The target is a nucleotidyltransferase family protein from Acidimicrobiaceae.

Target sequence: MKTVREEIEQNRASIDALVHKHRGISASLFGSVARGEETANSDIDFLVEFEKGSSLFDLLHLQDDLQILLGRNVDVVSVGGLKKRDDHIRLEAVSL

Starting minibinder sequence: NKRQSPKELGKQFKKKMDRLEPKEQDELSLNNLRNIYKMTHGKSAKEIPPKYVLVAYLVILEIQEKSKNPEILKLAKKLKKKVEELIKELEAQ

All structures and binding effects here are model predictions, and experiments might show something different.

The first step applies V55E to the starting design, our initial template. The template cannot be placed reliably on the target, so its Val55, in helix 3, has no assignable contacts. V55E makes predicted binding weaker. The variant's placement is also uncertain, leaving no contacts to explain the loss, and Val55 stays.

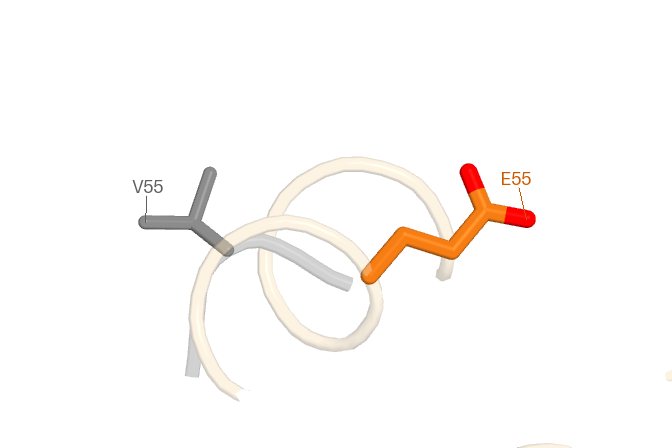
V55E, with the old binder laid onto the new pose and the old side chain gray and the new one orange; target residues, blue in close-ups, are too distant to be drawn here. Here and below, any dashes link polar atoms that lie close in one sampled model; the description keeps to bonds found in a majority of the models.

K74E reverses a charge in binder helix 4, where the partners of Lys74, if any, are unknown. Set against the template for predicted binding, K74E comes out a tie. The complex remains poorly defined, and the mutation is not carried forward.

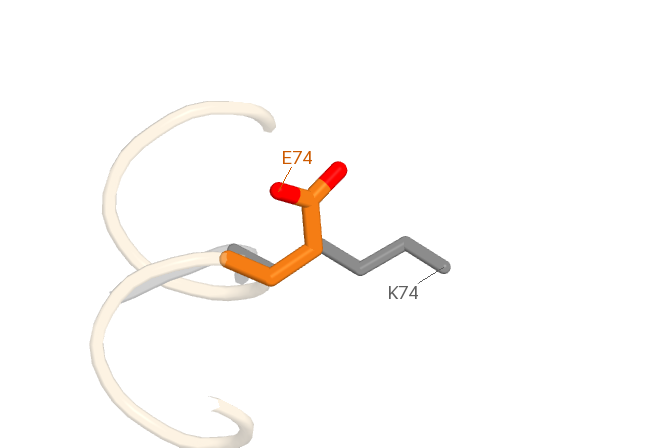
K74E, with no target residue near enough to be drawn.

Q4F puts an aromatic ring in the binder's N-terminal loop, replacing Gln4, whose contacts are likewise undetermined. The predicted outcome is a loss of affinity. Neither design gives a dependable structure from which to read a cause, and Gln4 is retained.

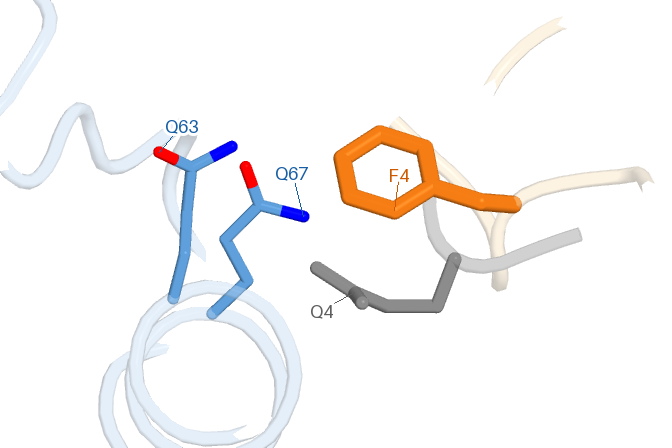
Q4F, with the old binder laid onto the new pose, beside target Gln63 and Gln67.

Y52V exchanges Tyr52 in binder helix 3, again without assignable partners, for a small branched residue. I'd call Y52V a loser for predicted binding. This variant has no settled position on the target either, so the template is kept without a structural explanation.

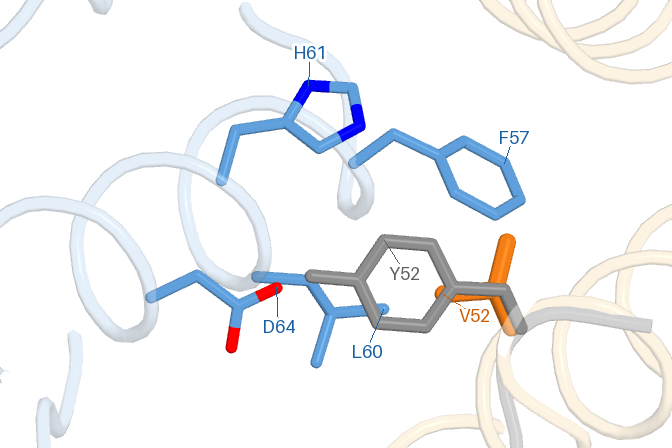
Y52V, shown with target Phe57, Leu60, His61 and Asp64.

K15D reverses a charge in binder helix 1, where the contacts of Lys15 are undefined. The bottom line on K15D is improved binding in the model. The binder now takes up a credible position, with Asp15 lying against target Lys83 and forming a salt bridge to it. A carboxylate probably suits this positive target loop where a lysine would be repelled. The variant becomes the template.

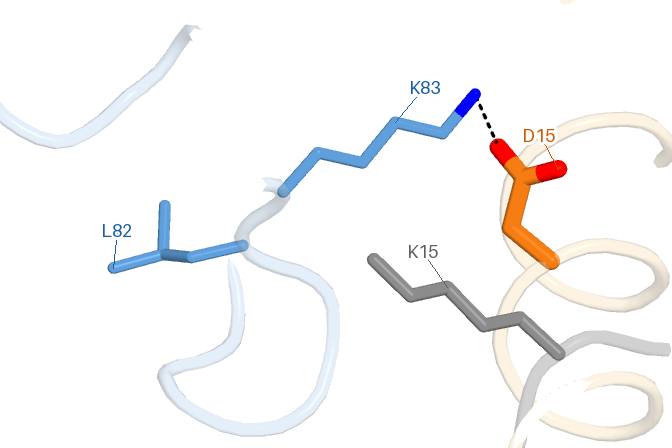
K15D, shown with target Leu82 and Lys83.

E24W places a bulky indole in binder helix 2, where Glu24 only grazes target Lys52. Modeling suggests that, upon E24W, the binder loses a great deal of affinity. Its placement becomes uncertain again. An acid near Lys52 may be useful, but so light a contact hardly explains so large a loss. Glu24 stays.

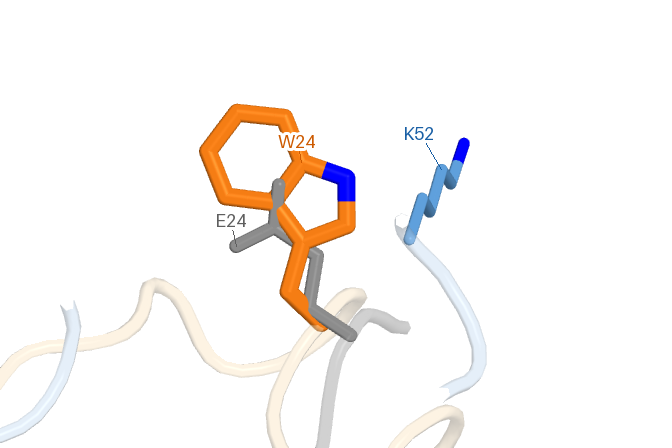
E24W, shown with target Lys52.

The next step, K51R, alters Lys51 in binder helix 3, which forms a salt bridge with Asp64 on a target helix. K51R makes predicted binding stronger. Arg51 bridges to the same aspartate, so the gain may come from the guanidinium group, which reaches farther and offers more hydrogen-bond donors than an amine. Arg51 joins Asp15 in the template.

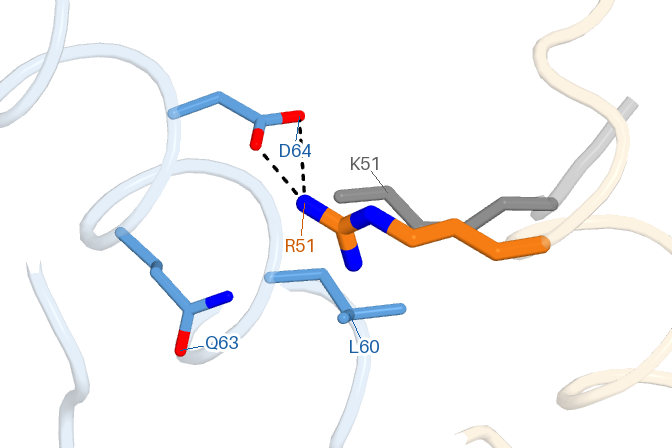
K51R, shown with target Leu60, Gln63 and Asp64.

I36M changes Ile36 in binder helix 2, which rests against target Phe57. Between I36M and the template, computed binding is a tie. Met36 meets the same ring, suggesting that either a branched or a flexible nonpolar side chain can cover it. The template keeps Ile36.

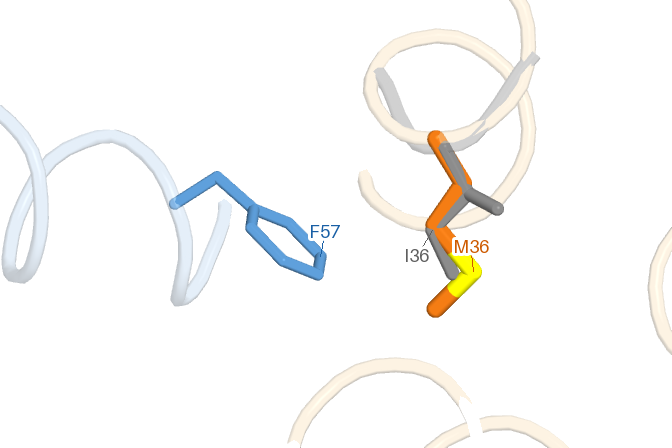
I36M, shown with target Phe57.

R51L returns to binder helix 3 and replaces the arginine paired with target Asp64 by leucine. For R51L, the prediction is a loss of affinity. Leu51 only brushes target Leu60, the salt bridge is gone, and binder Ala56 loses its contact with target Phe57. Taken together, the three residues tried suggest that this position is best used to reach Asp64 with a positive charge. Arg51 remains.

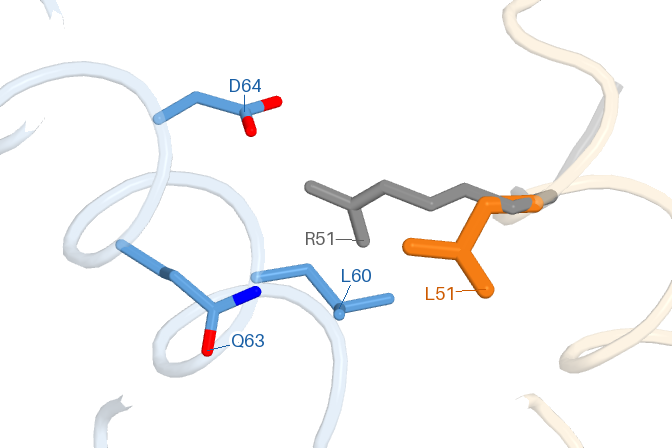
R51L, shown with target Leu60, Gln63 and Asp64.

L9F enlarges Leu9 in binder helix 1, which sits against target Leu56 and Leu60. I'd judge L9F a loser for modelled binding. Phe9 keeps both neighbors and adds target Leu59 and Gln63, while binder Gln12 gains a hydrogen bond to the backbone of target Val76. However, binder Ala56 parts from target Phe57. The larger ring may shift the fit of the helices, a reminder that touching more residues need not help. Leu9 is kept.

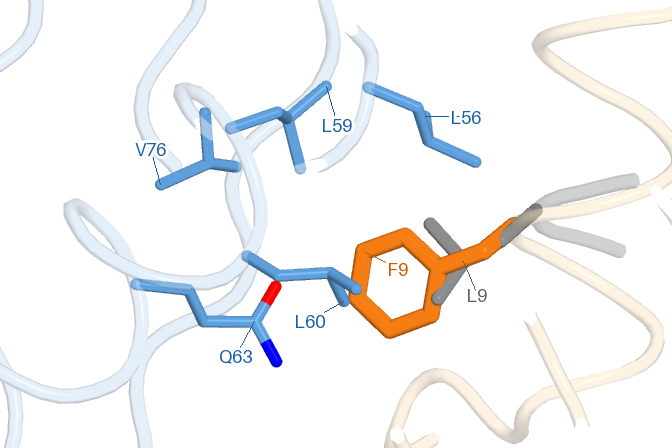
L9F, shown with target Leu56, Leu59, Leu60, Gln63 and Val76.

Y52A trims binder Tyr52 to a methyl side chain. In the present template, this tyrosine lies against target Leu60, His61 and Asp64, and hydrogen-bonds to Asp64 and the Leu60 backbone. The bottom line on Y52A is far poorer predicted binding. The variant no longer docks in a reliable way. Alanine, like valine earlier, lacks both the ring and the hydroxyl, so either or both may matter. Tyr52 stays.

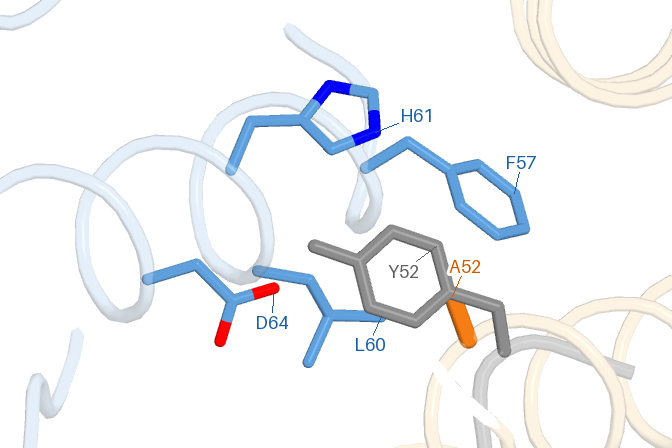
Y52A, shown with target Phe57, Leu60, His61 and Asp64.

Q4M revisits the binder's N-terminal loop, where Gln4 now contacts target Asp75 and hydrogen-bonds to target Gln63 and the Val76 backbone. Modeling suggests that the binder loses affinity upon Q4M. Met4 still touches Asp75 but makes neither hydrogen bond, although binder Gln12 gains one to target Ser78. Since phenylalanine also fares worse, the site appears to prefer a polar amide, and Gln4 is retained.

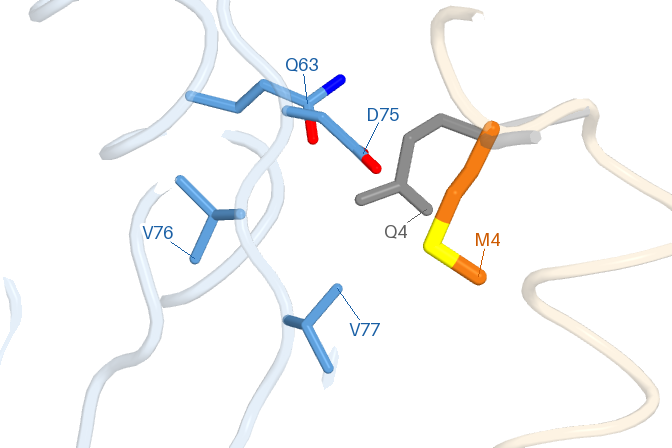
Q4M, shown with target Gln63, Asp75, Val76 and Val77.

V55D introduces an acid in binder helix 3, where Val55 now nestles against target Leu56, Phe57 and Leu60. V55D makes computed binding much weaker. No trustworthy arrangement of the complex remains. The likely cause is the cost of stripping water from a carboxylate against a hydrophobic patch, which would also fit the loss with V55E. The template is unchanged.

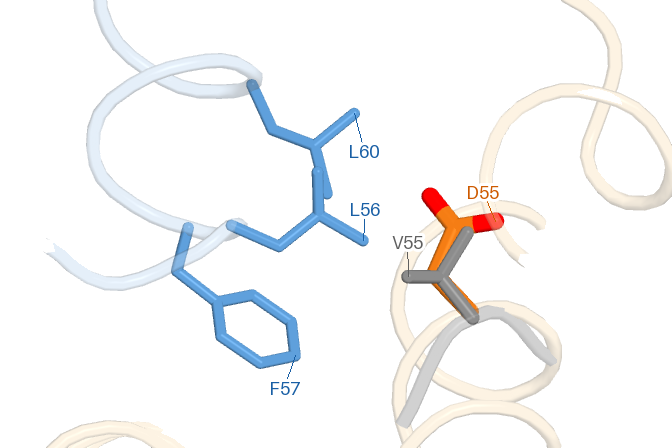
V55D, with the variant laid onto the earlier design's pose, beside target Leu56, Phe57 and Leu60.

The next step is L28Y in binder helix 2, where Leu28 makes only glancing contact with target Ser54. Comparing L28Y with the template gives a large advantage in predicted binding to the variant. Tyr28 lies against target Ser55. Elsewhere, binder Gln12 gains a hydrogen bond to the target's Val76 backbone, binder Asp15 meets target Gly81, and binder Phe13 picks up target Leu56 as binder Val55 releases it. The longer side chain may fill a gap beside the target loop and help seat helix 1. Tyr28 enters the template.

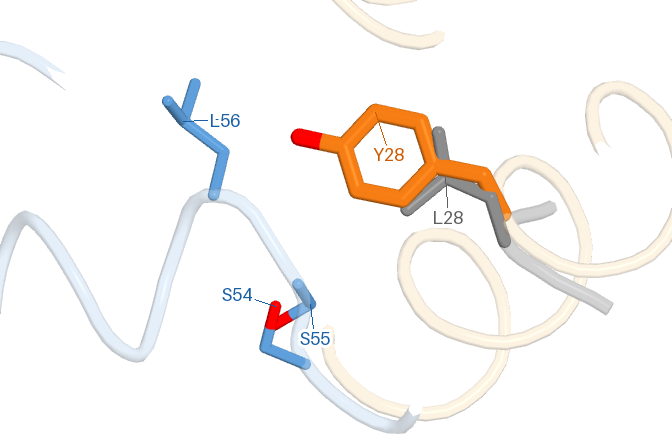
L28Y, shown with target Ser54, Ser55 and Leu56.

R19H alters Arg19 in binder helix 1. This arginine touches target Gly81 and hydrogen-bonds to the backbone of Gly80 and Leu82, but it also lies near the like charge of target Arg90. The predicted outcome for R19H is essentially no change in affinity. His19 contacts target Gly81 and Lys83 and keeps only the Leu82 hydrogen bond, while binder Gln12 loses contact with target Val77. Relief of repulsion may be offset by these losses. The template keeps Arg19.

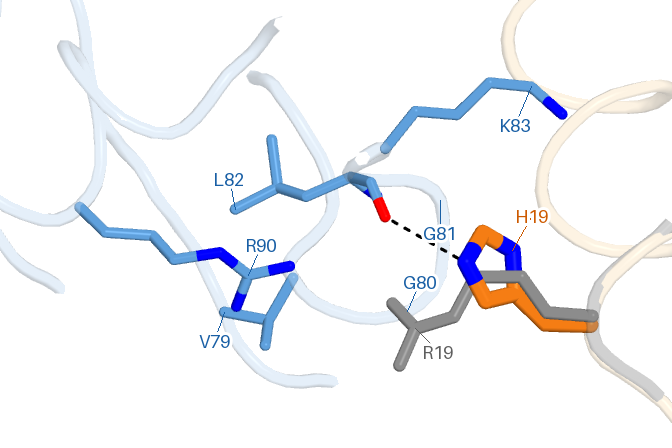
R19H, shown with target Val79 through Lys83 and Arg90.

R19N replaces the same arginine, bonded to the target backbone near Arg90, with a short neutral amide. I'd call R19N a winner for predicted binding. Asn19 preserves the hydrogen bonds to both target Gly80 and Leu82, though it gives up the Gly81 contact and binder Asp15 loses its salt bridge to target Lys83. Asparagine probably succeeds because it removes the repulsion without sacrificing a hydrogen bond, as histidine does. The mutation is kept.

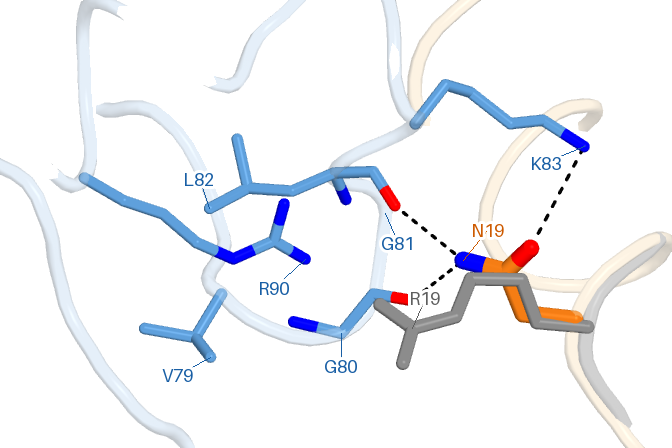
R19N, shown with target Val79 through Lys83 and Arg90.

The best design of the series carries K15D, R19N, L28Y and K51R. It ranks far above the starting design in predicted binding, and its interface is modelled with confidence.

Final sequence: NKRQSPKELGKQFKDKMDNLEPKEQDEYSLNNLRNIYKMTHGKSAKEIPPRYVLVAYLVILEIQEKSKNPEILKLAKKLKKKVEELIKELEAQ

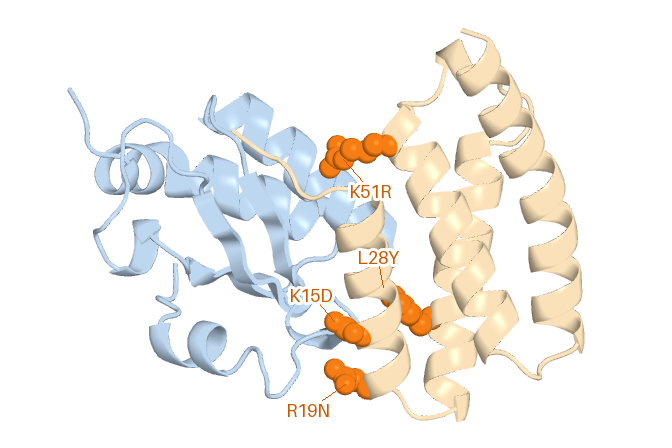
The whole final complex, with the target pale blue, the binder pale orange and the side chains that differ from the start as orange spheres.

The predictions favor a binder that covers the target's helical patch of Leu56, Phe57 and Leu60 with nonpolar side chains, here Leu9, Phe13, Ile36, Met39 and Val55. Methionine serves about as well as isoleucine at binder position 36. Beside that patch, they favor tyrosine at binder position 52, which in the final model hydrogen-bonds to target His61, Asp64 and the Leu60 backbone, and arginine at 51 to pair with Asp64. Tyrosine at binder position 28, against target Ser55, is strongly preferred to leucine.

Along the target's Asp75 to Arg85 stretch, the preference is polar. Neutral amides at binder positions 4 and 19 bond to the target backbone, and an acid at 15 complements the basic loop, finally resting on target Lys83 and bridging to Arg85. On the binder, the predictions argue against an acid at 55, small side chains at 52, nonpolar replacements at 4 or 51, lysine at 15, phenylalanine at 9 and tryptophan at 24.